The binder covers a long, largely hydrophobic stretch of helices on the large ribosomal subunit protein uL10 from Chloroflexota, together with neighbouring loops and strands that carry several charged side chains.

The target sequence is: MPNKRNIKQLEELTGLFKESEYLVSTEYKDISANTMVALRKQLNSVGAKYRIVKNNIAHLAANDANISDFSNYIKGTCALLITDLDPAQASKQLYKVIKDEELNINVLGAVLNGEIIESNKVEQLSKLPSKNELISKAIGQIGAPLTGFVYSLSSQINSLVNVLNNIADSKK

The starting design, a three-helix minibinder of 71 residues, is: DELERRMIKIYLRRFFKKQIKRIEKLLEKFPENEEVIKMYEKLQILLDASEKANDDEGFKNLMQAIKDFLN

All structures and outcomes here are computed, and none has been tested by experiment. Each candidate alters the reference, meaning the best design so far. Substitutions are always in the binder.

Does E4Q sacrifice binding strength? No, predicted strength is preserved. In helix 1, E4 forms a salt bridge with the target's K137 and rests against L128 and L134. Glutamine loses the bridge but keeps the packing, suggesting that the charge is dispensable. The starting design remains the reference.

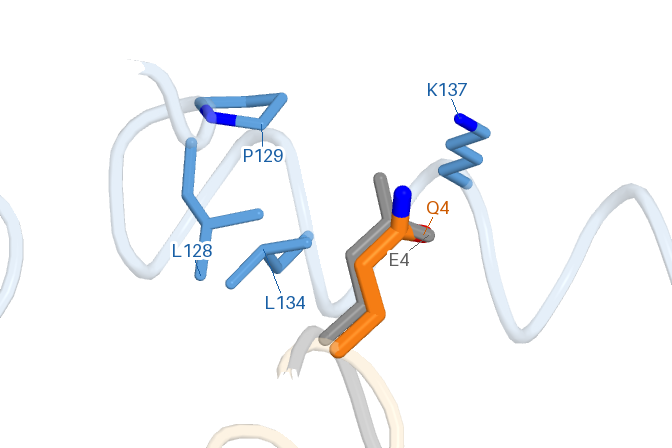
E4Q is shown with the old side chain in gray, the new one in orange, and target residues including L128, L134 and K137 in blue. Only one of the repeated predictions is pictured each time, with dashes for its possible hydrogen bonds; the discussion ignores those that don't recur across predictions.

Would M7I hurt how this binder sticks to the target? No, the prediction shows little effect. M7, in helix 1, lies against the target's P87, L125 and L128. Isoleucine is also hydrophobic, but its placement is too uncertain to say whether it does the same job. M7 stays.

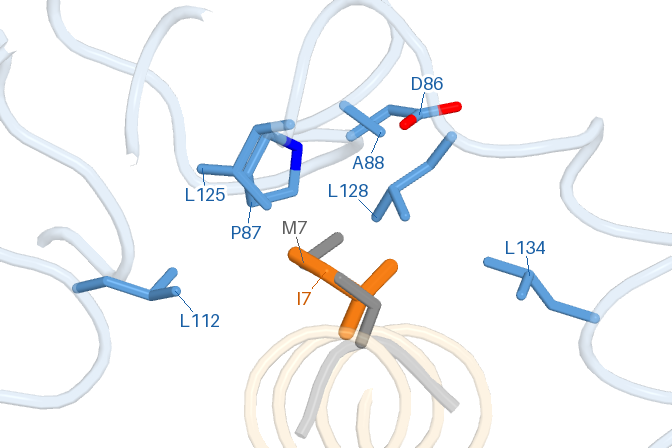
M7I is shown near target residues P87, L125 and L128.

Would you expect Y11R to help this binder engage the target? No, modelled engagement is about the same. From helix 1, Y11 hydrogen-bonds to the target's D86 and packs against D86 and K131. Arginine makes a salt bridge to D86 and touches K131 and L134, while the binder's M7 loses L128 and its M63 loses I142. Either polar group seems to suit D86, and tyrosine is retained.

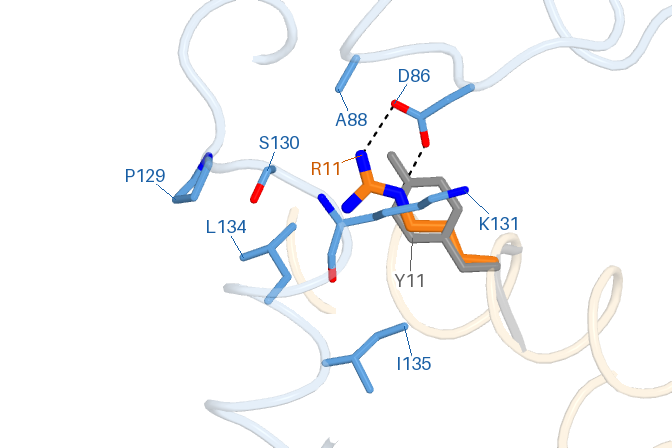
Y11R is shown near target residues D86, K131 and L134.

Relative to the reference, is the I10G candidate a tighter or a looser binder? Neither, as predicted affinity roughly matches. I10, in helix 1, leans on the target's L112 and N113. Glycine has no side chain and is not reliably positioned, so the result only hints that this packing adds little. The reference is unchanged.

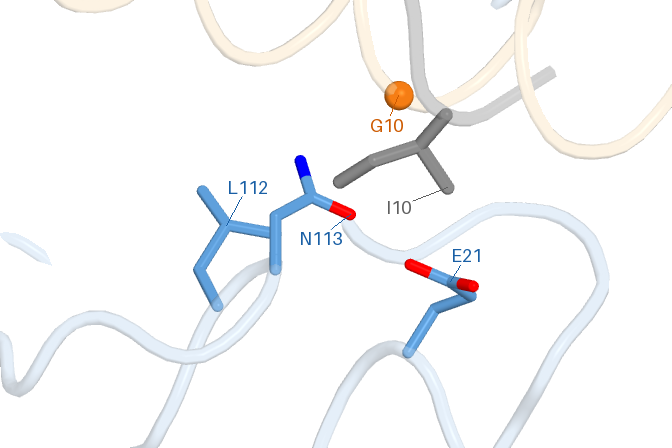
I10G is shown near target residues L112 and N113.

Is this a worse binder after R14Q? No, it is predicted to bind better. R14, in helix 1, forms a salt bridge with the target's E21, packs on L85 and hydrogen-bonds to the backbone of D84 and L85. Glutamine keeps only the backbone bonds, and the binder's L3 gains contact with the target's K121. A smaller, neutral donor may fit this loop more comfortably. R14Q is carried forward.

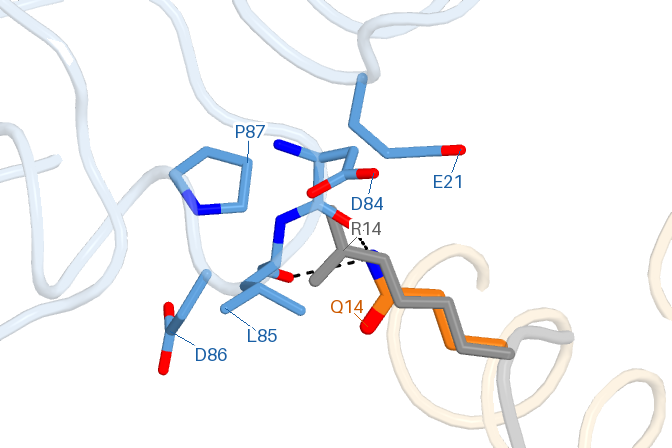
R14Q is shown near target residues E21, D84 and L85.

Is Q19K likely to make the binder stickier? Yes, likely stickier. Q19, in helix 1, touches the target's I157. Lysine keeps that contact, adds L153 and hydrogen-bonds to S154, though the binder's L46 leaves the target's F149. Its long carbon chain and charged tip plausibly suit a hydrophobic patch bordered by a hydroxyl. Q19K joins R14Q in the reference.

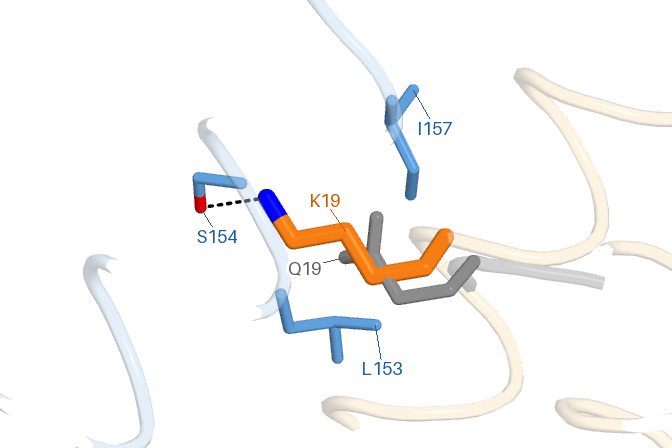
Q19K is shown near target residues L153, S154 and I157.

Does F59R sacrifice binding strength? Yes, predicted strength falls. F59, in helix 3, only grazes the target's A138, and arginine finds no lasting partner. Some contacts appear elsewhere, but the binder's I8, F15 and M63 lose the target's L134, F149 and A138, respectively. The ring may support the surrounding hydrophobic packing in a way a charged chain cannot. F59 stays.

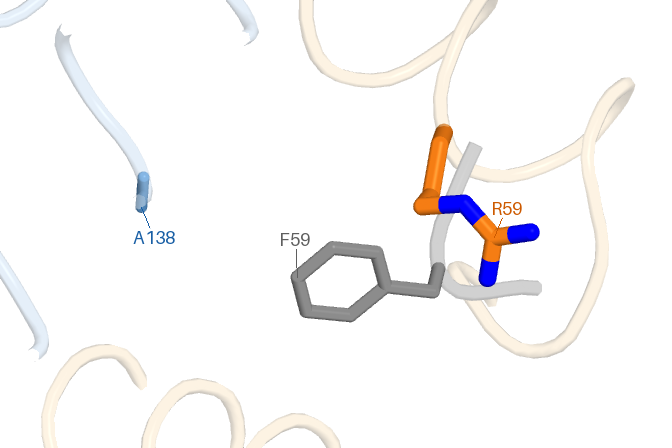
F59R is shown near target residue A138.

Would K9I hurt how this binder sticks? Yes, it is predicted to hurt. K9, in helix 1, brushes the target's N113, whereas isoleucine makes no consistent contact. The binder's F15, M63 and I66 also lose the target's F149, A138 and I139, respectively. The effect may be indirect, and lysine is retained.

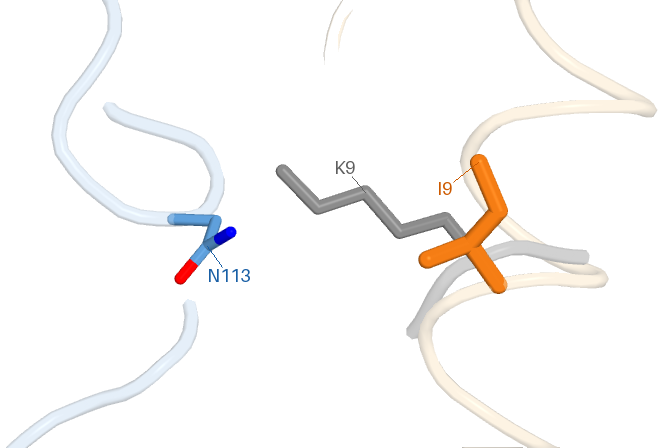
K9I is shown near target residue N113.

Would you expect I10H, I23Y and N33E together to help engagement? No, they should hinder it. In helix 1, H10 trades the target's L112 and N113 for packing on E21 and P87 and hydrogen bonds to E21 and the L85 backbone. Y23 adds L160 to its existing I157 contact, and loop residue 33 touches L164 before and after. Among other shifts, the binder's K17 gains a salt bridge to the target's E21, while R6 loses packing on L112 and E115. No single substitution can be blamed, and none is kept.

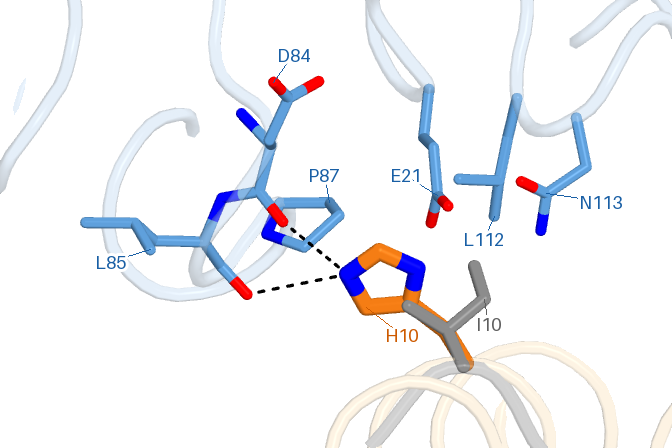
I10H is shown near target residues E21, L85, P87, L112 and N113.

Relative to the reference, is the E35L candidate tighter or looser? Neither, with computed affinity about level. E35, in helix 2, skims the target's L160, and leucine packs against it. The pairing is chemically sensible but apparently adds little, so E35 stays.

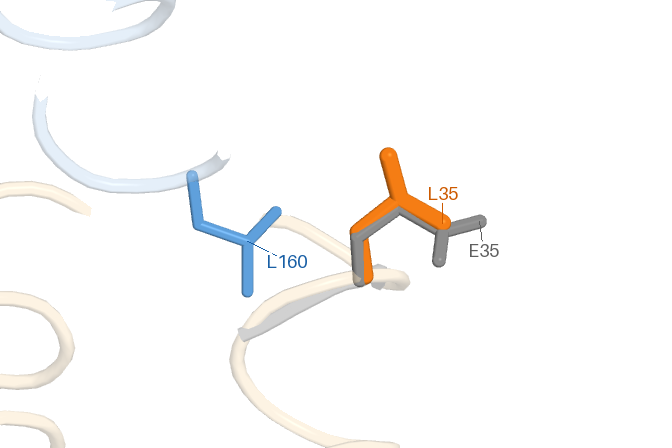
E35L is shown near target residue L160.

Is this a worse binder after K9H? Yes, it is predicted to bind far worse. Histidine brushes the target's N113 just as lysine does. The binder's R13 gains a hydrogen bond to N113, and its I66 loses the target's I139. These small shifts do not explain so large a drop. K9 stays.

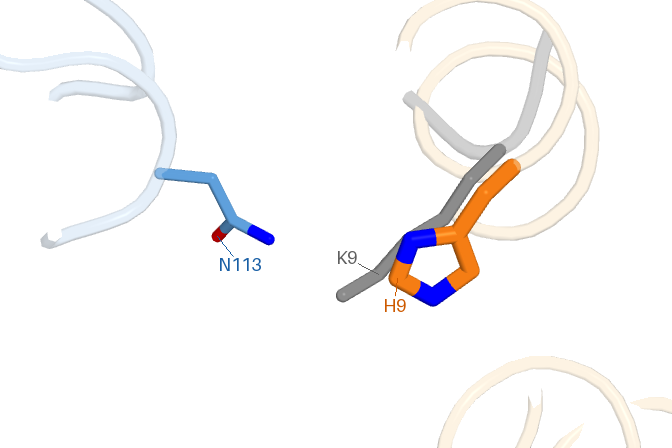
K9H is shown near target residue N113.

Is E4D likely to make the binder stickier? No, likely far less sticky. Aspartate keeps glutamate's packing on the target's L134 and its salt bridge with K137, while the binder's I66 loses the target's I139. The contacts leave the size of the loss unexplained. Since glutamine was tolerated earlier, side-chain length or aspartate's poorer helix-forming tendency may matter more than charge. E4 is retained.

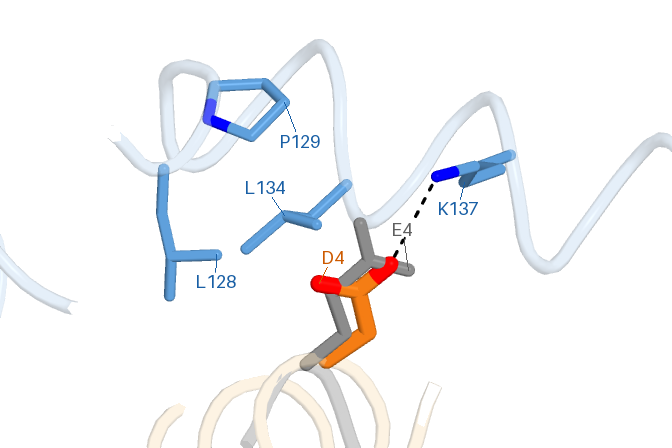
E4D is shown near target residues L134 and K137.

Does L70S sacrifice binding strength? Yes, modelled strength drops. L70, at the end of helix 3, packs against the target's F149, which serine scarcely reaches. The binder's F15 also loses F149, and its I66 loses I139. A small polar side chain probably leaves the aromatic ring poorly covered, and L70 stays.

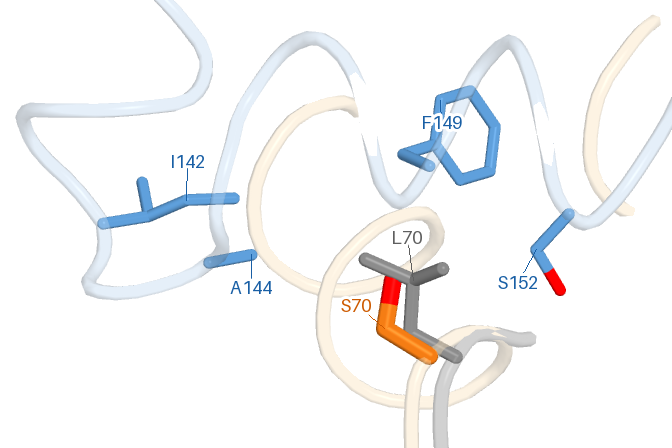
L70S is shown near target residues I142 and F149.

Would Y11F hurt how this binder sticks? Yes, it is expected to hurt. Phenylalanine keeps tyrosine's packing on the target's D86, K131 and I135 but lacks the hydroxyl that bonds to D86. The binder's R13 gains a hydrogen bond to the target's N113. Together with the tolerated arginine, this suggests that D86 needs a polar partner. Y11 stays.

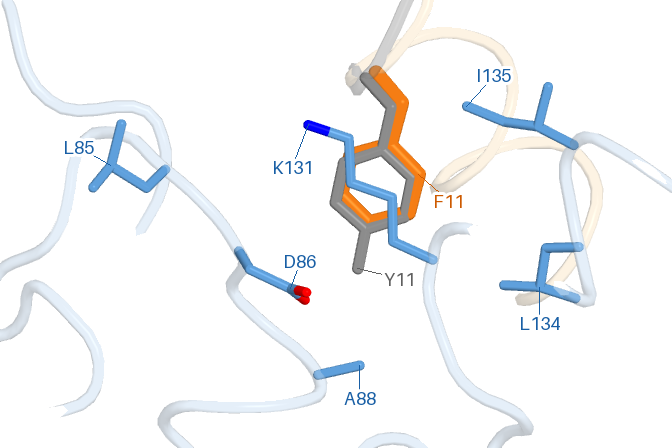
Y11F is shown near target residues D86, K131 and I135.

Would you expect I8F to help engagement? No, it should hinder it greatly. I8, in helix 1, sits against the target's L134 and A138. Phenylalanine keeps A138 but exchanges L134 for L146. Despite gains elsewhere, the binder's Y11, F15 and M63 lose the target's I135, F149 and A138, respectively. The rigid ring may crowd its neighbours, and it is not adopted.

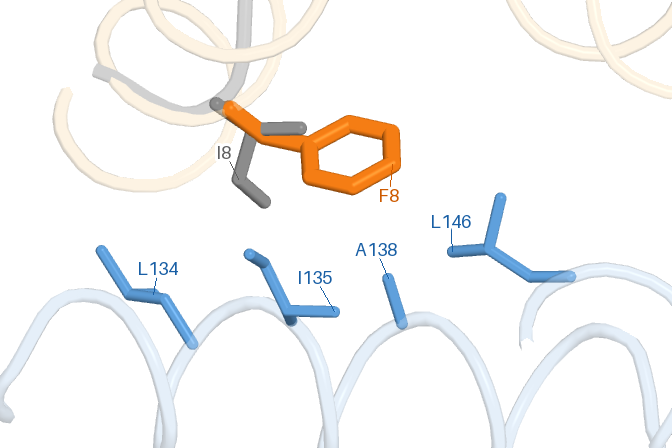
I8F is shown near target residues L134, A138 and L146.

Relative to the reference, is the candidate with I8M, F15M and M39R tighter or looser? Much tighter, by prediction. In helix 1, M8 keeps the target's L134 and A138 and adds K137, while M15 keeps F149 and exchanges V150 and L153 for I135. In helix 2, R39 keeps Q156 and L160, gives up I157, and hydrogen-bonds to S159 and the Q156 backbone. The binder's Y11, L12 and E35 gain the target's L134, F149 and L160, respectively, while its L43 loses L153. Flexible methionines may fit the hydrophobic surface well as arginine reaches polar groups, but their contributions cannot be separated. All three are carried forward.

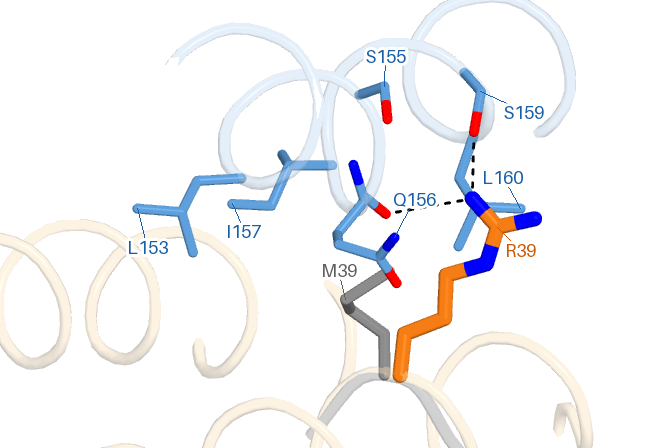
M39R is shown near target residues Q156, I157, S159 and L160.

The best design overall combines I8M, R14Q, F15M, Q19K and M39R, and is predicted to bind far better than the start.

Its sequence is: DELERRMMKIYLRQMFKKKIKRIEKLLEKFPENEEVIKRYEKLQILLDASEKANDDEGFKNLMQAIKDFLN

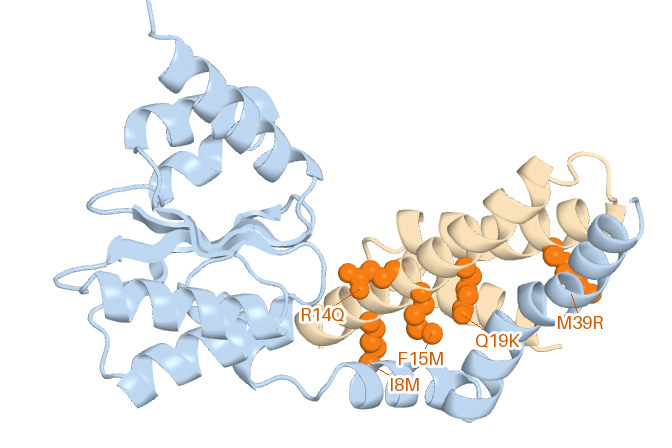
The whole final complex is shown with the target in pale blue, the binder in pale orange, and side chains that differ from the start as orange spheres.

For this target, the predictions favor a long hydrophobic face edged with polar groups. Helix 1 carries most of the interface, with M8 against the target's L134 and A138, and L12, M15 and F16 around its F149, joined by L70 from helix 3. Among the binder's polar positions, they favor a hydrogen-bond donor at 11 for the target's D86, glutamine at 14 for the D84 and L85 backbone, and lysine at 19 for S154. Methionines at 8 and 15 and arginine at 39 are supported only as a group. The predictions also favor keeping K9 and F59, although both hardly touch the target, and avoiding aspartate at 4, phenylalanine at 8 or 11, and serine at 70.